Target, single-stranded DNA-binding protein from an Acidimicrobiia bacterium: MDMNLVVLTGTLATAPELREFASGARLFRMLVTVRQDEPRKRVDVVPVTLWDPPASLLAEKLERGRRVMVIGAAQRRFWEAKEGRKNRVEIVADHVTPRPVDAEADESG

Starting nanobody: DVQLVESGGGLVQPGGSLRLSCAASESITIINYMAWYRQGPGEQRELVAVIYVLGTTRYADSVKGRFTISRDNAKNMVYLLMSNLRPEDTAVYYCNRHAPHPWGQGTQVTVSS

Predicted complex (target, then binder):
């Protein structure tokens, strides 16, 4: 059995999107900015999805700049588009854990 | 193509237990995300339990502490162990990979004295 495990931290590049399907399934989509300074400066914007997010996470009302930790697996998703077949690597998450706002103590509004 | 077949439903008394099974075709060796849904008479289909790619589980509040989702990747099986069943749990139960996967026939669970 092969191993596929991704753990990352970063900040939300945009407000997450919630999509609901006719089946009743819900898909929570995010873009997470991951920054590294070593061995050289690098910025990656990583697509992350979480199926059927818990209500507590939705209640956080996550916005751009919020720090999150993601645990999941890398998967390549394929779909048909008008320009032909498309694909995208994304992280399909088990967990998305936002950094507690109380720990920041500078959240306004 | 992935084929999902639900089984294990039946008639059970309140307080009883029942284990539902969801068989996936042999073409699937890893179940990335699986969920159980249910639909009661005249009601919309609702999410009951999920198991994520790394094995994390989550449950609807109405079934927490009574239902357990699990999987056996070697057998391509997902299970729903239902304990302390109530008349409100009466429904057709469905398993599904993720949307937009076609629904199967489901398996009827009836909790009645």
């Amino acid at each position: 059995m092969d191993m596929n495990l991704v753990v990352l931290t970063g900040t939300l590049a945009t407000a997450p999107e919630l999509r609901e399907f006719a089946s009743g399934a819900r898909l929570f989509r995010m873009l997470v900015t991951v920054r590294q300074d070593e061995p050289r400066k690098r910025v990656d914007v990583v697509p992350v999805t979480l199926w059927d997010p818990p209500a507590s996470l939705l209640a956080e009302k996550l916005e751009r700049g919020r720090r999150v930790m993601v645990i999941g697996a890398a998967q390549r998703r394929f779909w048909e588009a008008k320009e032909g077949r498309k694909n995208r690597v994304e992280i399909v998450a088990d967990h998305v854990t936002p950094r507690p706002v109380d720990a920041e103590a500078d959240e306004s509004g | 193509d992935v084929q999902l077949v639900e089984s294990g439903g039946g008639l059970v008394q309140p307080g009883g237990s029942l284990r539902l099974s969801c068989a996936a075709s042999e073409s699937i060796t890893i179940i990335n995300y699986m969920a159980w849904y249910r639909q009661g008479p005249g009601e919309q289909r609702e999410l009951v339990a999920v198991i994520y790619v790394l094995g994390t589980t989550r449950y609807a509040d109405s079934v927490k502490g009574r239902f357990t989702i699990s999987r056996d990747n070697a057998k391509n099986m997902v299970y729903l162990l239902m304990s302390n069943l109530r008349p409100e749990d009466t429904a057709v139960y469905y398993c599904n990979r993720h949307a937009p996967h076609p629904w199967g026939q489901g398996t009827q669970v009836t909790v009645s004295s």

The site lies mostly on the target's strands. Binder CDR2 meets target Trp51, Asp52, Ile71 to Ala73, Asp94 and His95. CDR1 reaches target Gln75, Trp51 and Asp52, while CDR3 rests on target Phe21 and Trp51. Numbering is sequential along each chain, and residues belong to the binder unless marked as the target's.

All structures and outcomes are computed, and none is confirmed by experiment. Each trial makes swaps in the parent sequence, the best design up to that point.

## Trial 1: Y52R, A99S

In predicted binding, Y52R with A99S loses to the parent sequence. Tyr52 lies against target Leu50, Trp51 and Asp94 and hydrogen-bonds to the target backbone, while Ala99 touches target Phe21. The variant has no reliable pose, so the cause is unclear.

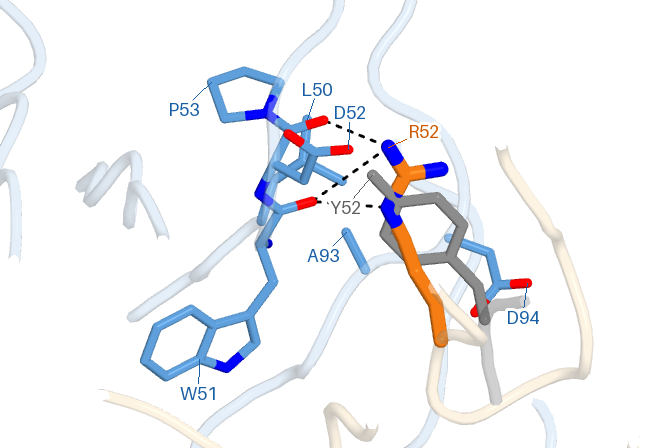
Y52R near target Trp51, Asp52 and Asp94, with the old side chain gray, the new one orange and target residues blue. Dashes in these pictures mark polar contacts in a single prediction; the text goes by what most predictions agree on, which may be fewer bonds.

## Trial 2: T56P, H98Y

The T56P and H98Y variant is predicted to bind worse. Thr56 hydrogen-bonds to target Asp94 and His95, and His98 contacts target Trp51. Proline lacks both a hydroxyl and a backbone NH, a plausible cost, but the variant's placement is uncertain and neither swap is isolated.

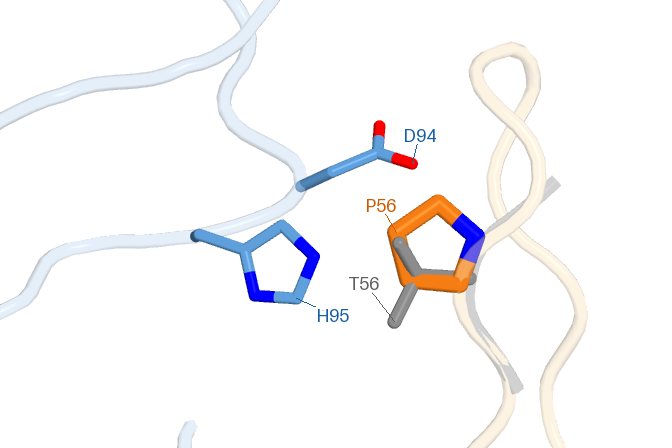
T56P laid onto the parent's pose, beside target Asp94 and His95.

## Trial 3: Y52K, P100D

The Y52K and P100D variant should bind far more tightly, and it becomes the parent sequence. Lys52 keeps tyrosine's hydrogen bonds to the backbone of target Trp51 and Asp52, and its charge may suit neighboring target Asp52 and Asp94. Asp100 touches target Phe21, whereas Pro100 had no steady contact. Arg58 gains a salt bridge to target Asp52 as Tyr33 loses its hydrogen bond there. Either swap could drive the gain.

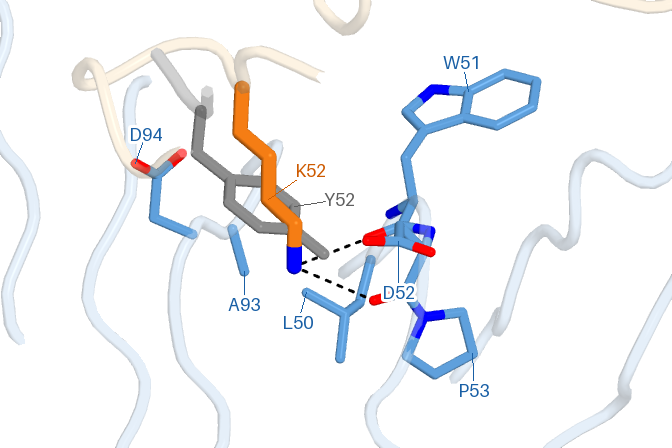
Y52K beside target Trp51, Asp52 and Asp94.

## Trial 4: V50R

Introducing V50R sharply decreases predicted affinity. Arg50 keeps valine's contact with target Asp52 and adds a salt bridge, so the contacts alone do not explain the loss. Arg58 already pairs with that aspartate in the parent sequence, and the two arginines may crowd or repel each other.

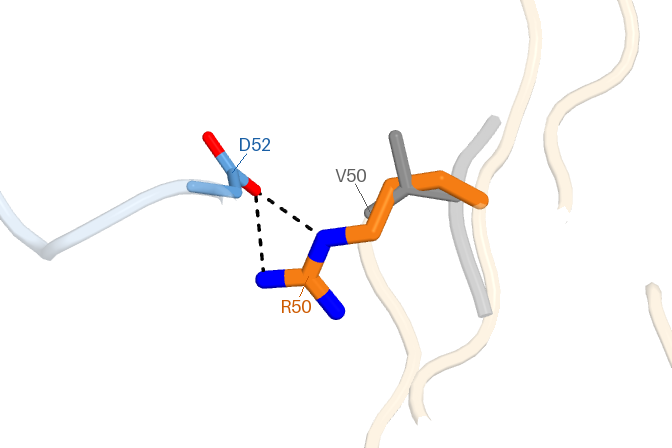
V50R beside target Asp52.

## Trial 5: R58T

Judged against the parent sequence, the R58T variant's modelled hold is looser. Threonine only grazes target Asp52, giving up arginine's salt bridge, and Lys52 stops packing there. Tyr33 regains its hydrogen bond to the aspartate, apparently too little to replace a charged partner.

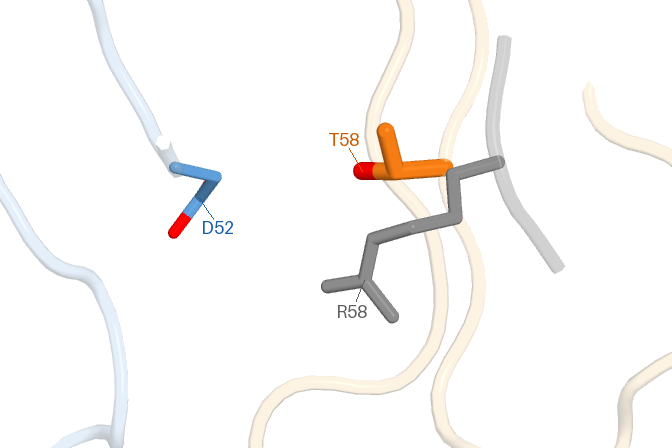
R58T beside target Asp52.

## Trial 6: Y33P, T56S, A99P

With Y33P, T56S and A99P, predicted affinity is severely compromised. In the parent sequence, Tyr33 covers target Trp51 and Asp52, Thr56 bonds to target Asp94 and His95, and Ala99 meets target Phe21 and Ser23. No dependable pose shows which change matters.

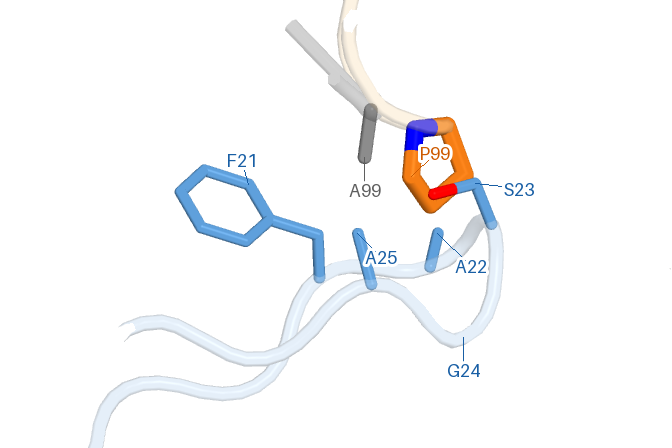
A99P laid onto the parent's pose, near target Phe21 and Ser23.

## Trial 7: N32L, V50R

For N32L with V50R, the predicted binding advantage goes heavily to the parent sequence. Leucine cannot reproduce the Asn32 side-chain hydrogen bond to target Gln75, and Arg50 again coexists with Arg58. Both explanations are tentative because the variant cannot be placed reliably.

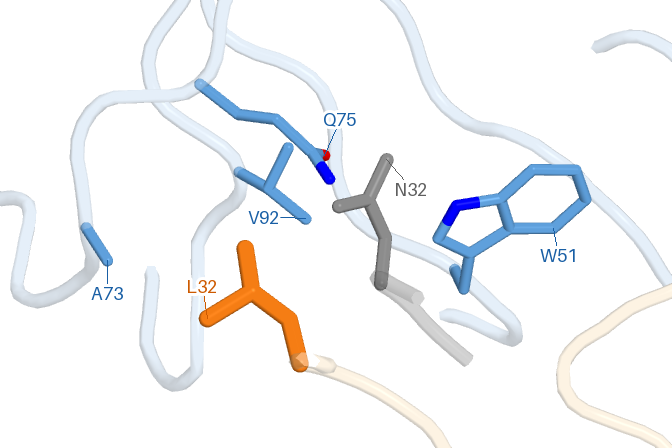
N32L near target Gln75 and Val92.

## Trial 8: V50R, R58T, A99P

The V50R, R58T and A99P variant is predicted to bind better, and all three swaps carry forward. Arg50 takes over the salt bridge to target Asp52 and also lies against target Trp51. Pro99 touches target Phe21 and Trp51, where alanine met target Phe21 and Ser23. Leu47 gains a backbone hydrogen bond to target Ser23, while Asn32 and Lys52 each lose a hydrogen bond.

V50R and R58T each lose alone, which suggests that target Asp52 favors exactly one arginine partner. The contribution of A99P cannot be separated.

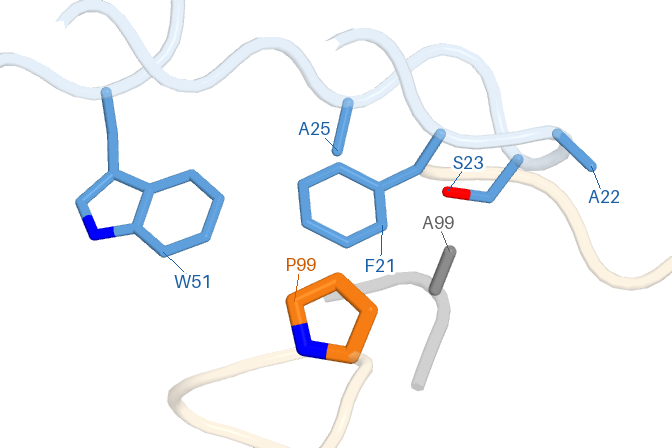
A99P near target Phe21, Ser23 and Trp51.

## Trial 9: L54N, G55N, P99V

The L54N, G55N and P99V variant should bind far less tightly. Leu54 rests on target Ile71 and Gly72, and both it and Gly55 bond through their backbones to target Asp94. Asparagines may disturb this fit, or valine may suit target Phe21 and Trp51 poorly, but the pose is unresolved.

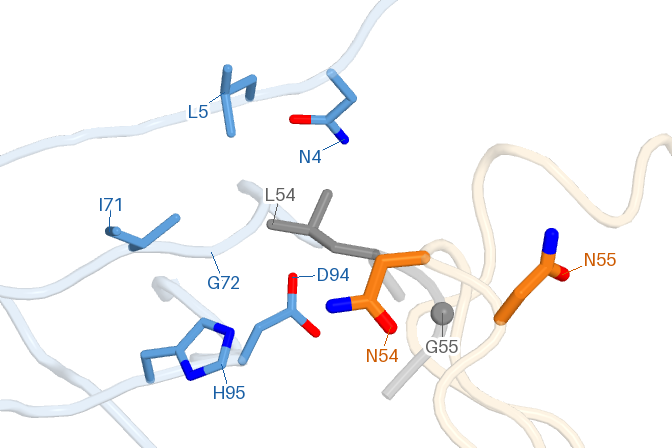
L54N and G55N near target Ile71, Gly72 and Asp94.

## Trial 10: Y33F, L54K

Introducing Y33F and L54K greatly decreases predicted affinity and leaves no trustworthy pose. Tyr33 only brushes target Gln75, so the likelier cost is replacing leucine with a charge beside nonpolar target Ile71, although the swaps are not separated.

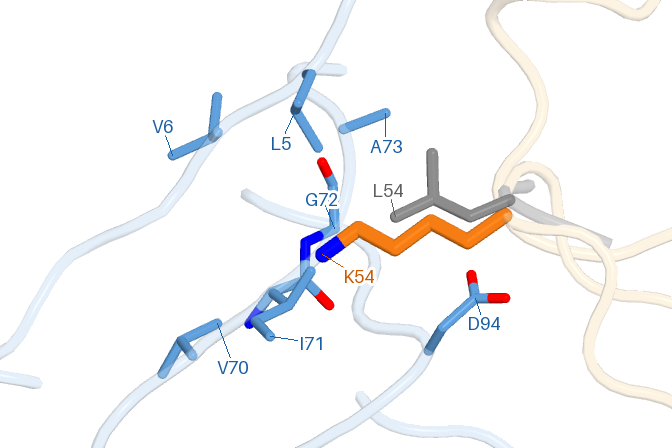
L54K laid onto the parent's pose, near target Leu5, Ile71 and Gly72.

## Trial 11: V53P

The V53P variant's modelled hold is firmer, and it becomes the parent sequence. Proline keeps valine's contacts with target Ala73 and Val92 but gives up a backbone hydrogen bond to target Asp94, while Tyr33 settles against target Gln75. The ring may fix CDR2 in a favorable shape, outweighing the lost bond.

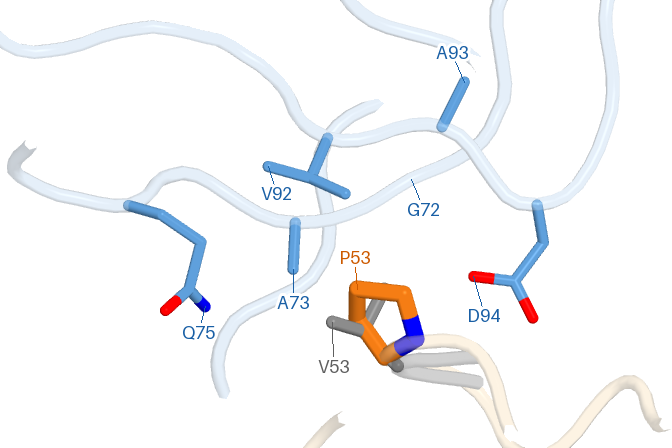
V53P beside target Ala73, Val92 and Asp94.

## Trial 12: N32L, R50V, K52G

With N32L, R50V and K52G, expected affinity is badly compromised. Asn32 now hardly reaches target Gln75, but Arg50 pairs with target Asp52, and Lys52 meets target Trp51 and Asp94. Removing both positive charges probably hurts, though no reliable pose confirms it.

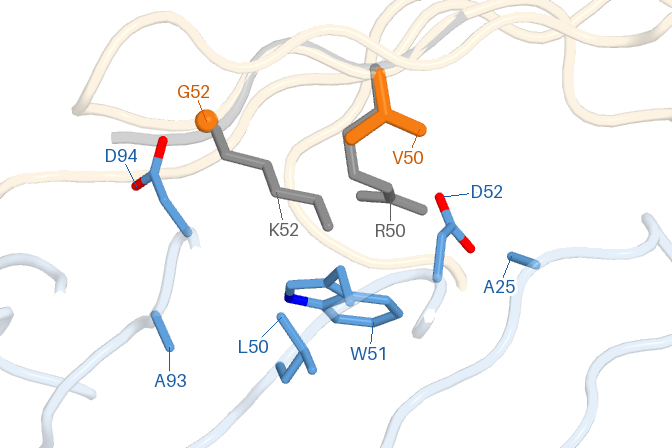
R50V and K52G laid onto the parent's pose, near target Trp51, Asp52 and Asp94.

## Trial 13: R50Y

Between R50Y and the parent sequence, predicted binding favors the parent. Tyrosine still lies against target Trp51 and Asp52 but cannot form the salt bridge. New hydrogen bonds from Lys52 and Thr58 to target Asp52 apparently do not make up for the charge.

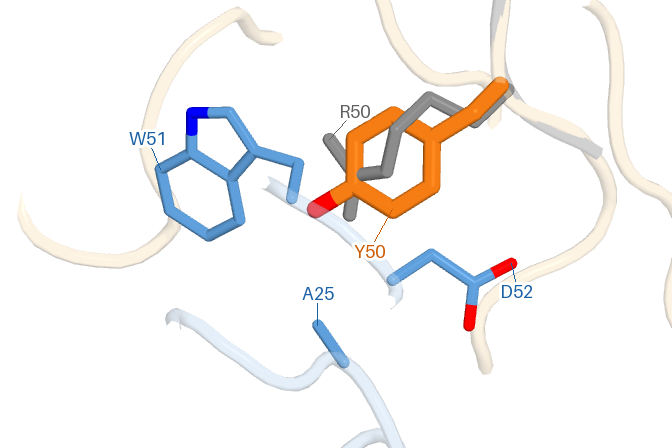
R50Y beside target Trp51 and Asp52.

## Trial 14: P99Y

The P99Y variant is predicted to bind far worse. Proline fits against target Phe21 and Trp51, whereas the variant finds no convincing position. Tyrosine may be too bulky for this spot.

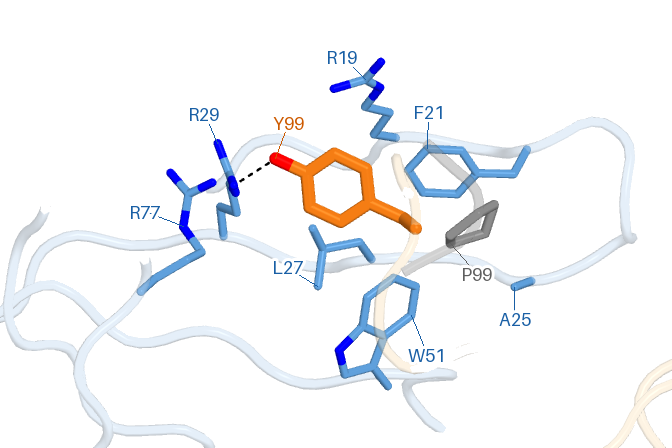
P99Y near target Phe21, Leu27 and Trp51.

## Trial 15: M34I, P99A

The M34I and P99A variant should bind less tightly. Alanine retains contact with target Phe21 and Trp51, but His98 loses target Phe21, perhaps because CDR3 is less constrained. Neither residue at position 34 steadily touches the target, though an indirect effect remains possible.

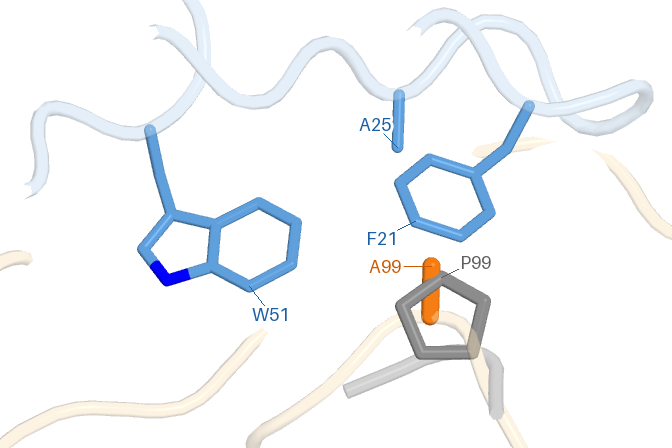
P99A beside target Phe21 and Trp51.

## Trial 16: P99W

Introducing P99W strongly decreases computed affinity. The pose is uncertain, but as with tyrosine, a large ring seems unable to replace compact proline against target Phe21 and Trp51.

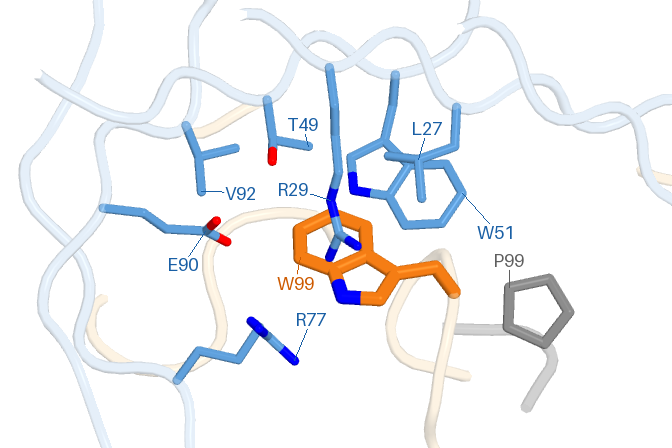
P99W laid onto the parent's pose, near target Leu27, Arg29 and Trp51.

## Trial 17: Y33V, R50V, P53F

With Y33V, R50V and P53F, the modelled hold is much looser. The swaps shorten the side chain facing target Gln75, remove the charged partner of target Asp52 and add bulk by target Ala73 and Val92. Any could contribute, and the new contacts are undetermined.

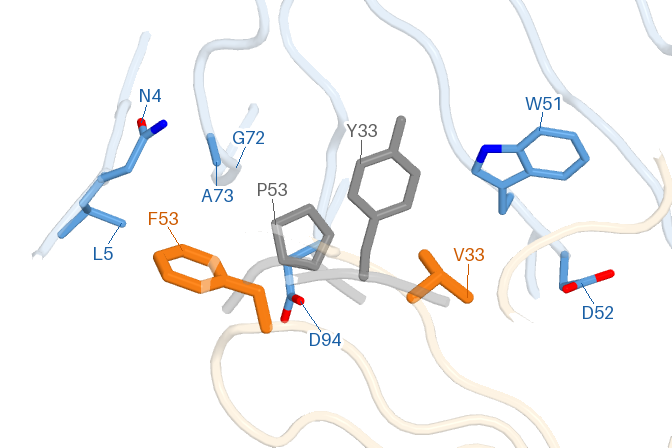
P53F and Y33V with target Trp51, Ala73 and Asp94.

## Trial 18: N32S, R50M, R97M

For N32S, R50M and R97M, predicted affinity is heavily compromised. Met50 keeps contact with target Trp51 and Asp52 without the salt bridge. Ser32 reaches target Val92, Met97 loses arginine's marginal touch on target Trp51, and Pro53 leaves target Ala73. The missing bridge is a plausible cause, though not an isolated one.

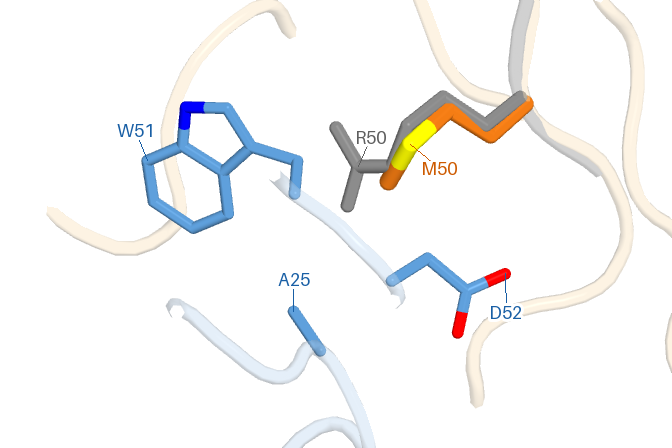
R50M beside target Trp51 and Asp52.

## Trial 19: L54E, R97K

In predicted binding, L54E with R97K falls far behind the parent sequence. Glutamate would put a negative charge where leucine contacts nonpolar target Leu5 and Ile71 and acidic target Asp94. R97K conserves charge at a marginal contact and seems the milder change, but no firm pose settles this.

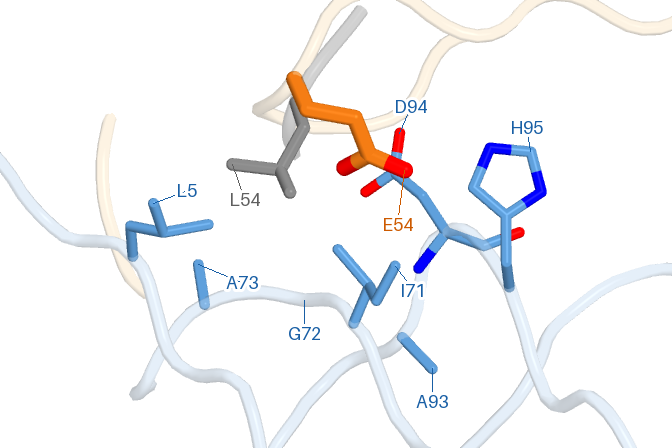
L54E laid onto the parent's pose, near target Leu5, Ile71 and Asp94.

## Final design

The best design comes from trial 11 and carries V50R, Y52K, V53P, R58T, A99P and P100D. It is predicted to bind far better than the start, with a confidently modelled interface.

Final sequence: DVQLVESGGGLVQPGGSLRLSCAASESITIINYMAWYRQGPGEQRELVARIKPLGTTTYADSVKGRFTISRDNAKNMVYLLMSNLRPEDTAVYYCNRHPDHPWGQGTQVTVSS

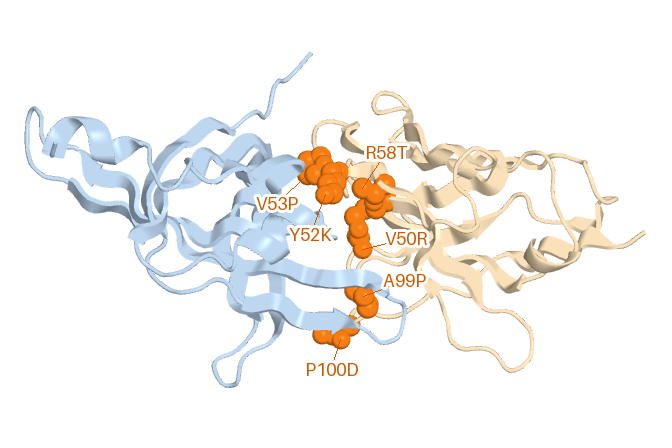
The final complex, with the target pale blue, the binder pale orange and side chains that differ from the start as orange spheres.

The predictions favor an interface centered on CDR2, with a single arginine paired to target Asp52, best supplied here by Arg50 alongside Thr58. Lys52 bonds to the backbone of target Trp51 and Asp100 forms a salt bridge with target Arg19, although their benefit is seen only jointly. Compact Pro53 suits target Ala73 and Val92, nonpolar Leu54 covers target Leu5 and Ile71, and the backbone of residues 54 to 56 joins the Thr56 hydroxyl in bonding to target Asp94. His98 and a small, rigid Pro99 meet target Phe21 and Trp51, while the Leu47 backbone bonds to target Ser23.

The predictions disfavor arginines at both 50 and 58, arginine at neither, and large aromatic residues at 99. Polar or charged residues at 54 also appear unfavorable, though they occur only alongside other swaps.